# Designing a minibinder against a VOC domain-containing protein

A helix-borne tryptophan is the landmark of this site on the target, a VOC domain-containing protein. An arginine follows it in the helix, and a nearby strand offers its backbone to a 68-residue minibinder. Binding has not been measured; all structures and outcomes here are computed predictions.

Target sequence: MAAPRSLFHLAYHVRDLNVSRQFYKSVLGCREGRSTDTWVDFDFFGHQISLHLGEPFKTTNTGKVGDHMVPMPHLGVILEYPEWRSLADRLIDAKTEFVMEPQIRFEGQPGEQYTMFFRDPSGNPIEVKGFKDLATVYNA

Starting binder sequence: MKVGEYIDLNKKEFLKIVDIEKDKKGEEYYVMIEKKKDKNGKPKKQKASRLYWNKKEDLPELLKELRQ

Folding the sequences together gives this model.
């Protein structure tokens, strides 16, 4: 697959840069970029996030996903299944707080997908989806 | 055990084996999903199911925990 023509960028607050570095680097597997005393960039699965020291944004449990009410807003990424599976193992091993434990949706159907929803150490809500074939992301 | 088999847990639930994966060391893991029972004790259609991954040797302990 050819590289995308542009990268996504998102910035948000975290309560502690060093705690966040440990999580994003060691658990999520993100490569650290540039930083100052008040922010740090990460290569977030091929996109850029910037973690800024400060009060995290507010969320409400108002996103209807099947029978769940998930935090809104939230951030996320869609991965190929092997990477999603490996990440799920690391999150479980790290005893991460899950909003939605690793699960399969639409098992055996064209829209089959894997998902998990967790919080970083500052409470920021993150959903990571997995597909055995990324060409099927919008199938139903 | 085979892909497609159901393991009875309790009055409300099964586990269904949906895949067998190998890690880098060649150890096999059952990939299983939780399936709820309908009124007739059969697997209910459902939009989402929690996943479990366990080595074959660890399966008895998982089942013991889930059957509580």
């Amino acid at each position: 697959m050819a590289a995308p023509r542009s990268l996504f960028h998102l910035a948000y607050h975290v309560r502690d840069l060093n705690v966040s570095r440990q999580f994003y680097k060691s658990v999520l597997g993100c490569r650290e970029g540039r930083s100052t005393d008040t922010w740090v960039d990460f290569d977030f699965f091929g996109h850029q996030i910037s973690l800024h020291l400060g009060e995290p944004f507010k969320t409400t449990n108002t996103g209807k996903v099947g029978d769940h009410m998930v935090p809104m807003p939230h951030l996320g990424v869609i991965l190929e299944y092997p990477e999603w599976r490996s990440l799920a193992d690391r999150l479980i091993d790290a005893k991460t707080e899950f909003v939605m434990e690793p699960q399969i949706r639409f098992e055996g159907q064209p829209g089959e997908q894997y998902t998990m929803f967790f919080r970083d150490p500052s409470g920021n809500p993150i959903e990571v989806k997995g597909f055995k074939d990324l060409a099927t992301v919008y199938n139903a | 055990m085979k892909v497609g088999e159901y393991i009875d847990l309790n009055k409300k639930e099964f586990l269904k084996i949906v895949d067998i994966e190998k890690d880098k060391k060649g150890e096999e893991y059952y990939v299983m999903i939780e399936k709820k029972k309908d009124k007739n004790g059969k697997p209910k259609k459902q939009k989402a199911s929690r996943l479990y991954w366990n080595k074959k040797e660890d399966l008895p302990e998982l089942l013991k925990e889930l059957r509580q």

At the start, binder Lys47, Ser49 and Leu51 form backbone hydrogen bonds with target Phe106, Ile104 and Pro102, respectively. Binder Trp53 lies against the landmark, target Trp84, as well as Arg85 and Pro102. Each mutant carries binder substitutions made on the template, meaning the best design so far.

## The paired strand

With serine in place of Ala48 and isoleucine in place of Leu51, predicted affinity rises, and this mutant becomes the template. Both sit on the binder's fourth strand. Where alanine only grazes the target, Ser48 rests against target Arg105 and hydrogen-bonds to it. Ile51 keeps leucine's contacts except that with target Trp84, and binder Arg50 gains a backbone hydrogen bond to target Gln103. Neither substitution can be credited alone.

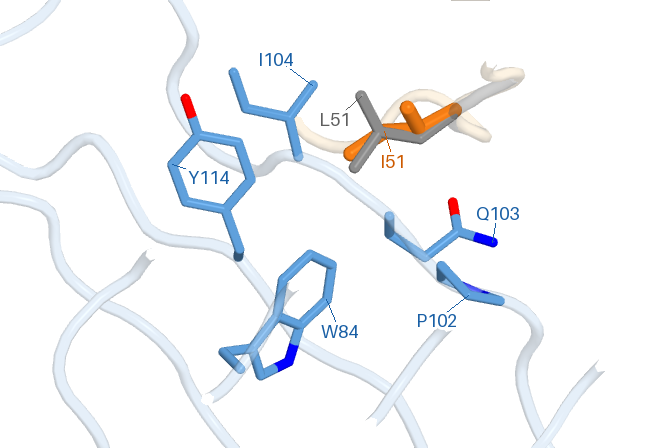
Isoleucine (new, orange) in place of Leu51 (old, gray), with target Trp84, Pro102, Gln103, Ile104 and Tyr114 in blue. These views use one predicted model apiece and draw its polar contacts as dashes; the description keeps to bonds found in a majority of the models.

Glutamine in place of Ser49 with isoleucine in place of Arg50 is inferior by the score. Position 49 keeps its backbone bond to target Ile104, but Ile50 lacks the arginine's packing against target Glu101 and its backbone bond to Gln103. Removing a long, positive side chain from beside a glutamate may explain the cost.

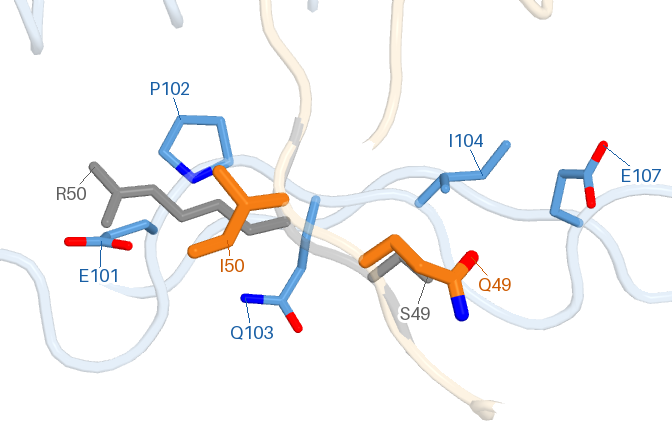
Glutamine in place of Ser49 and isoleucine in place of Arg50, near target Glu101, Gln103 and Ile104.

## The second and third strands

Isoleucine in place of Val18 together with leucine in place of Met32 is predicted to be helpful, and both are carried forward. Position 18 stays at the fringe, now near target Ile104 as well as Glu107, while position 32 makes no lasting contact. Binder Ser48 even loses its packing against target Arg105, so the contacts do not explain the gain.

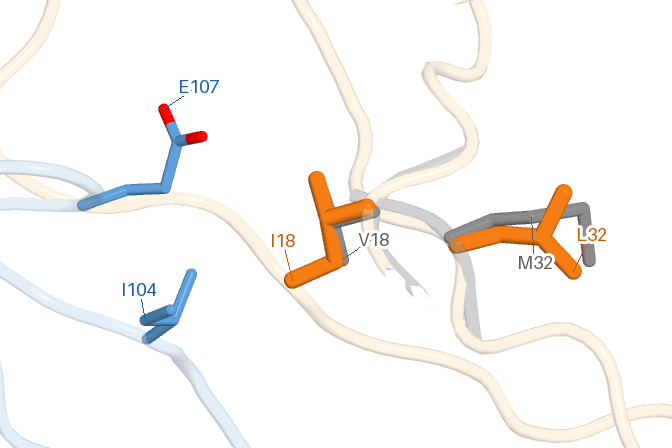
Isoleucine in place of Val18 and leucine in place of Met32, with target Ile104 and Glu107.

Valine back in place of Ile18, with leucine in place of Ile33, is far inferior by the score. The template's Ile33 sits against target Ile104 and Glu107, whereas the mutant cannot be placed reliably on the target. Since earlier designs accommodate Val18, the altered branching at position 33 is the likelier cause.

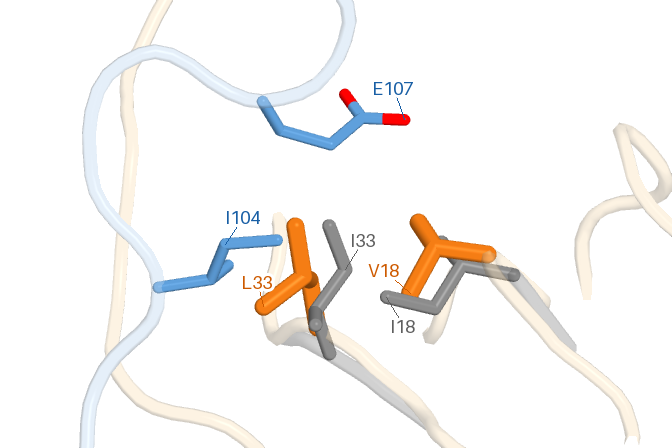
Leucine in place of Ile33 and valine in place of Ile18, overlaid on the template's pose beside target Ile104 and Glu107.

## The target helix and the adjoining strand

Histidine in place of Tyr29 is superior by the score and joins the template. Either ring, on the binder's third strand, only brushes target Arg85. The smaller one may fit this margin more easily, but no new contact accounts for the result.

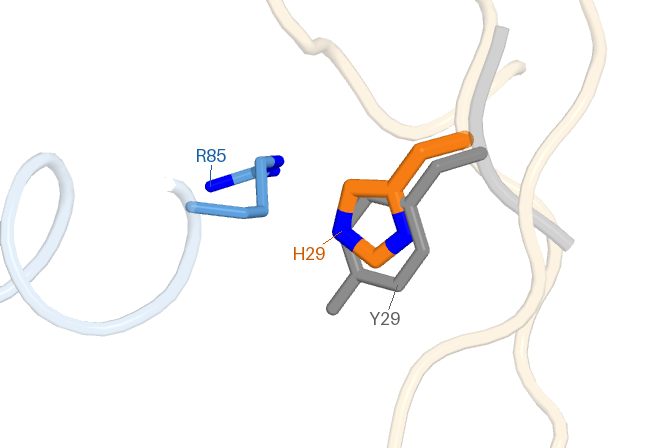
Histidine in place of Tyr29, beside target Arg85.

Predicted affinity falls with tyrosine back in place of His29 and arginine in place of Trp53. The template's Trp53, on the fourth strand, covers target Trp84, Arg85, Ala88 and Pro102 and hydrogen-bonds to Tyr81. Arg53 forms a salt bridge with target Asp89 but keeps only the packing against Arg85, a like charge. Tyr29 undoes the preceding gain, so both substitutions may contribute.

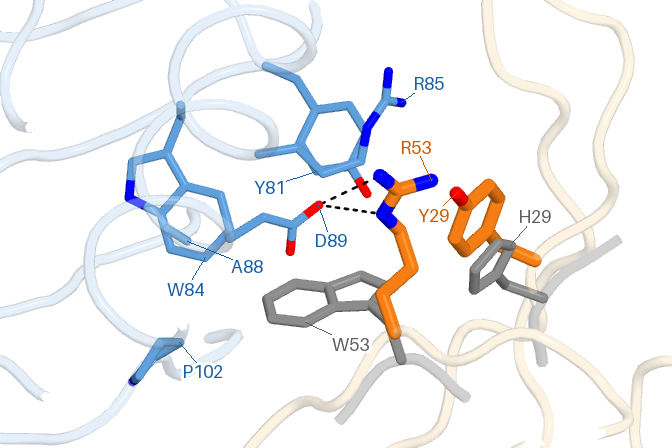
Arginine in place of Trp53 and tyrosine in place of His29, with target Trp84, Arg85 and Asp89.

Leucine in place of Ile51 with lysine in place of Trp53 is predicted to be very harmful. Leu51 regains contact with target Trp84 and Ile104. Lys53 reaches target Asp89 but puts positive charge beside Arg85, which loses its salt bridge to binder Glu21. Leucine's extra packing apparently cannot make up for the missing aromatic ring.

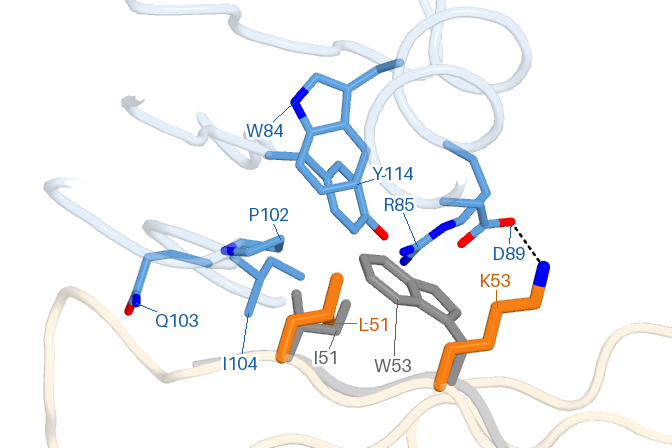
Leucine in place of Ile51 and lysine in place of Trp53, with target Trp84, Arg85, Asp89 and Ile104.

With tryptophan in place of His29, predicted affinity falls steeply. Histidine makes only glancing contact with target Arg85, yet this mutant yields no dependable model of the complex. The double ring may be too bulky, which would fit histidine also outscoring tyrosine.

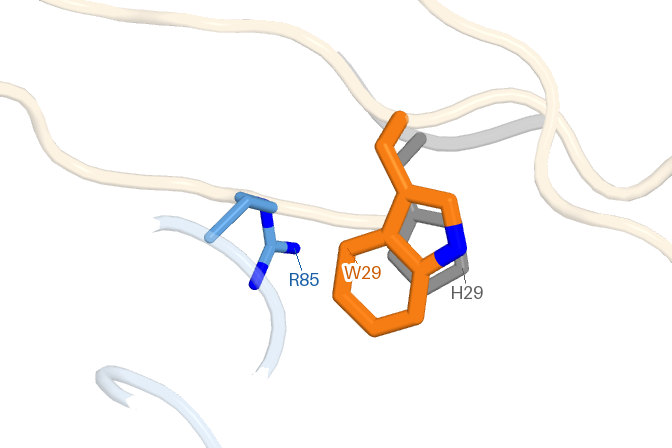
Tryptophan in place of His29, overlaid on the template's pose near target Arg85.

Valine in place of Ile51 is predicted to be harmless but no real gain, so the template keeps isoleucine. Valine preserves the backbone bond to target Pro102 and the packing against Pro102 and Gln103. It no longer reaches target Tyr114, which suggests that this contact is dispensable.

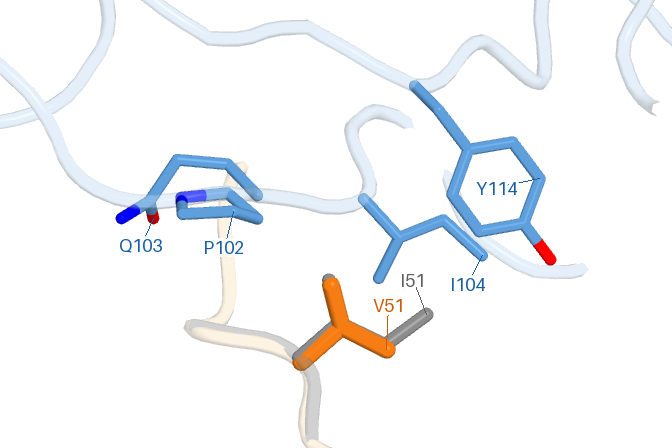
Valine in place of Ile51, with target Pro102, Gln103, Ile104 and Tyr114.

The mutant with aspartate in place of Lys25 and lysine in place of Trp53 is far inferior by the score. Loop position 25 has no stable target contact in either form. Lys53 again trades the ring's broad packing for a salt bridge to target Asp89 and a like charge near Arg85, probably the larger part of the loss.

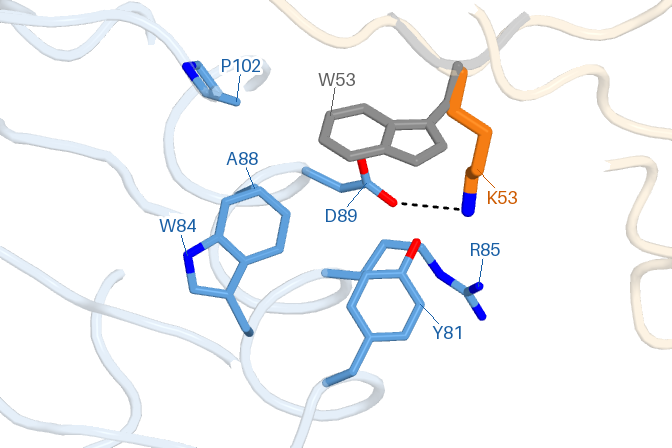
Lysine in place of Trp53, with target Tyr81, Trp84, Arg85, Ala88 and Asp89.

## The middle of the strand pairing

Valine in place of Ser48 and leucine in place of Ser49 are together predicted to be very harmful. In the template, Ser48 hydrogen-bonds to target Arg105 and Ser49 pairs with the backbone of Ile104. The mutant has no trustworthy placement, so a lost hydroxyl bond or crowding along the strand can only be conjectured.

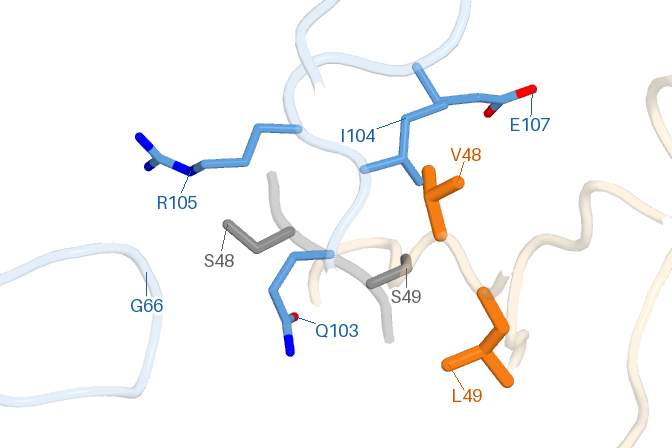
Valine in place of Ser48 and leucine in place of Ser49, overlaid on the template's pose near target Gln103, Ile104 and Arg105.

With aspartate in place of His29 and leucine in place of Ser49, predicted affinity falls sharply. Again the complex is too uncertain to yield contacts. Leu49 is common to this mutant and the preceding one, which casts suspicion on it, although Asp29 may also matter.

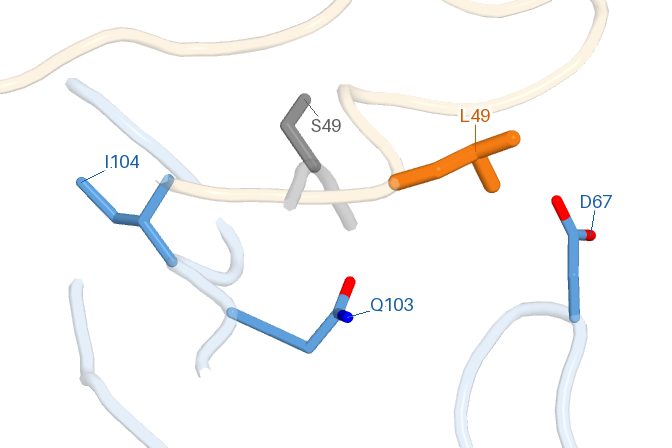
Leucine in place of Ser49, overlaid on the template's pose with target Asp67, Gln103 and Ile104.

## Charged residues around the site

Aspartate in place of Glu21, on the second strand, is inferior by the score. It retains the hydrogen bond to target Tyr81 and the salt bridge with Arg85, but no longer lies against the tyrosine. Because the charge is unchanged, glutamate's extra methylene seems to supply useful reach and packing.

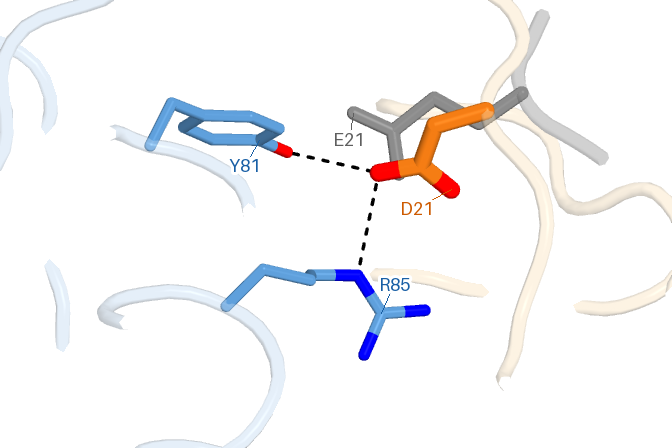
Aspartate in place of Glu21, with target Tyr81 and Arg85.

Threonine in place of Arg50 is predicted to be harmful. Thr50 hydrogen-bonds to target Gln103 but gives up the packing against Glu101. Elsewhere, binder Ile51 gains contact with target Ile104, and binder Trp53 loses its hydrogen bond to Tyr81. As with Ile50, a short, branched residue appears to be a poor partner for the glutamate.

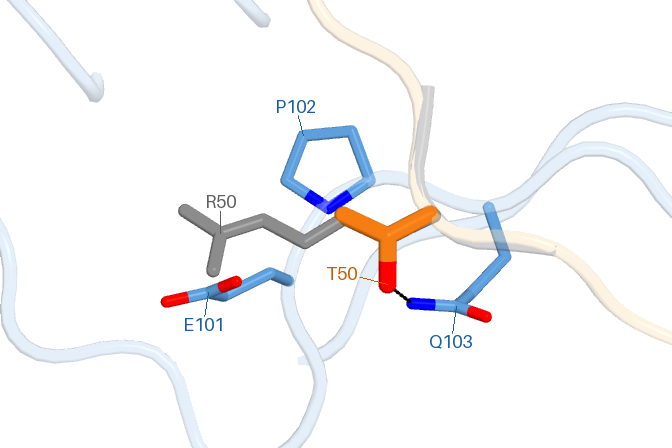
Threonine in place of Arg50, with target Glu101, Pro102 and Gln103.

Lysine in place of Trp53 with leucine in place of Glu65 is far inferior by the score. Position 65, on the binder's helix, holds no contact before or after. Lys53 pairs with target Asp89, close to Arg85, and leaves Trp84. Binder Asp19 loses its salt bridge to target Lys132, and binder Glu21 lets go of Tyr81. Extra packing by Ile51 and a salt bridge from binder Lys35 to target Glu107 evidently do not compensate.

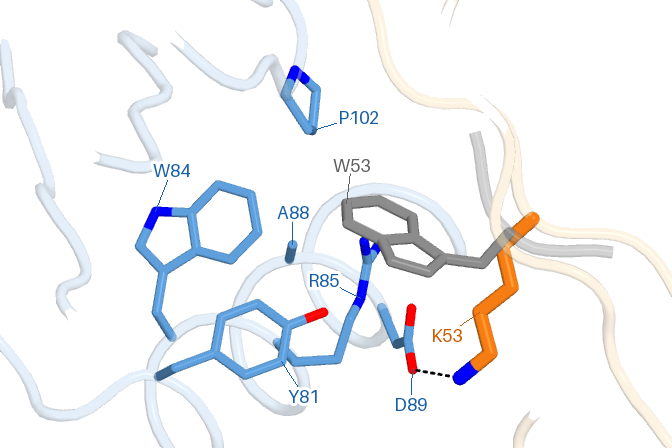
Lysine in place of Trp53, among target Trp84, Arg85, Asp89 and Pro102.

## The fourth strand and its surroundings

Predicted affinity rises with threonine in place of Asn54 and phenylalanine in place of Leu62, and both enter the template. Neither position, on the fourth strand and the binder's helix respectively, engages the target consistently. The contacts offer no explanation, though threonine's preference for strands or packing by phenylalanine might steady the binder's fold.

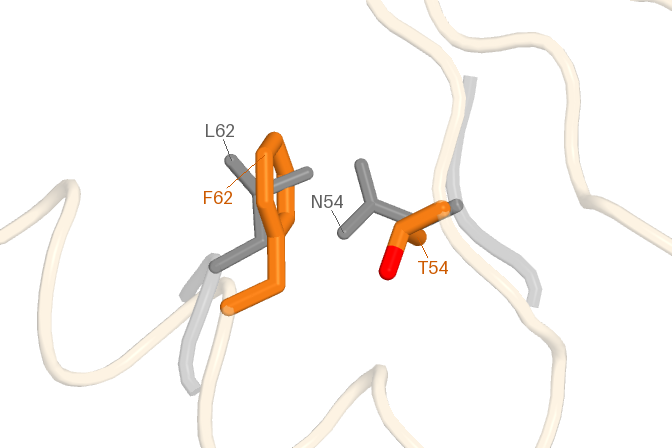
Threonine in place of Asn54 and phenylalanine in place of Leu62, with no target residue near enough to draw.

Aspartate in place of Lys47 with threonine in place of Ile51 is predicted to be harmful. Loop position 47 keeps its backbone bond and packing with target Phe106. Thr51 adds a hydrogen bond to the backbone of target Ile104 but stops packing against Pro102 and Tyr114, while binder Trp53 loses Ala88. Since the similarly sized valine is tolerated, polarity at 51 may be responsible, as may the charge reversal at 47.

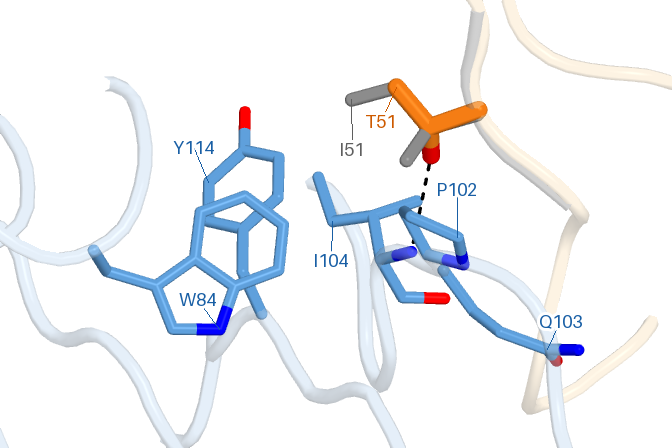
Threonine in place of Ile51, with target Pro102, Gln103, Ile104 and Tyr114.

Glutamine in place of both Ile33 and Ser48 is inferior by the score. Gln33 stays against target Ile104 and exchanges packing with Glu107 for a hydrogen bond. Gln48 keeps serine's contacts with target Arg105, bonds to Gln103 and reaches target Val65, while binder Ile51 picks up Trp84 and Ile104. These richer contacts do not explain the decline; immobilizing flexible polar side chains may cost more than it returns.

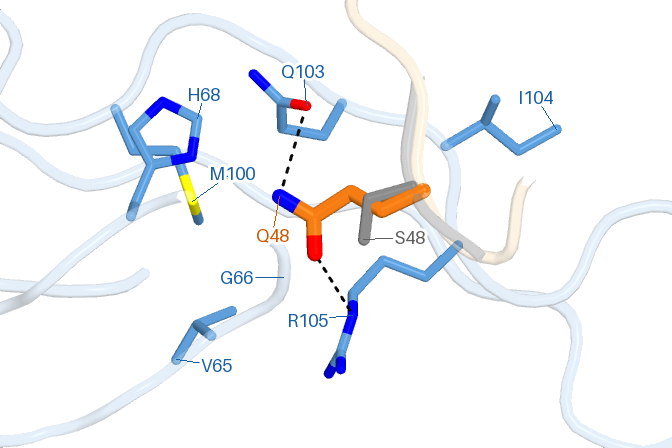
Glutamine in place of Ser48, with target Val65, Gln103 and Arg105.

## The interface as a whole

The best design is the template that adds Thr54 and Phe62 to the earlier Ile18, His29, Leu32, Ser48 and Ile51. It is far superior to the start by the score, and its interface is modelled with confidence.

Final binder sequence: MKVGEYIDLNKKEFLKIIDIEKDKKGEEHYVLIEKKKDKNGKPKKQKSSRIYWTKKEDLPEFLKELRQ

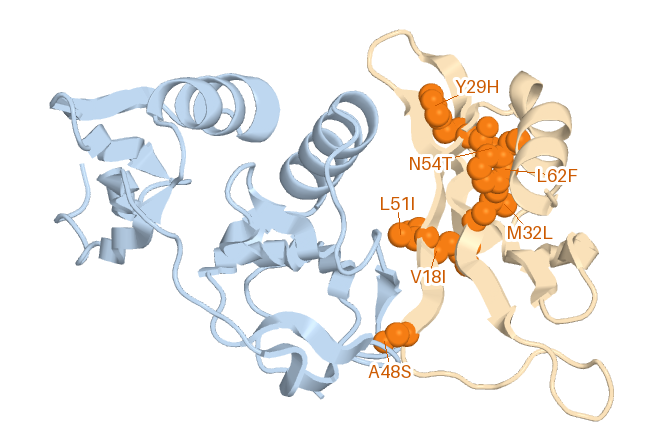
The final complex, with the target pale blue, the binder pale orange and side chains that differ from the start as orange spheres.

The predictions favor a binder whose backbone at positions 47, 49 and 51 pairs with target Phe106, Ile104 and Pro102. Along that stretch they favor serine at 48 beside target Arg105, a small residue at 49, arginine at 50 against Glu101, and nonpolar isoleucine or valine at 51. The target helix is best met by tryptophan at 53, spread over Trp84, Arg85 and Ala88, and by glutamate at 21, reaching Tyr81 and Arg85. Binder Ile33 covers target Ile104, while salt bridges link binder Lys16 and Lys35 to target Glu107, and binder Asp19 to target Lys132.

The predictions disfavor tryptophan at 29, a shorter acid at 21 and threonine at 50. On the evidence of paired substitutions only, they also argue against replacing Ile33, putting leucine at 49, making 51 polar, or exchanging Trp53 for a positive side chain beside target Arg85.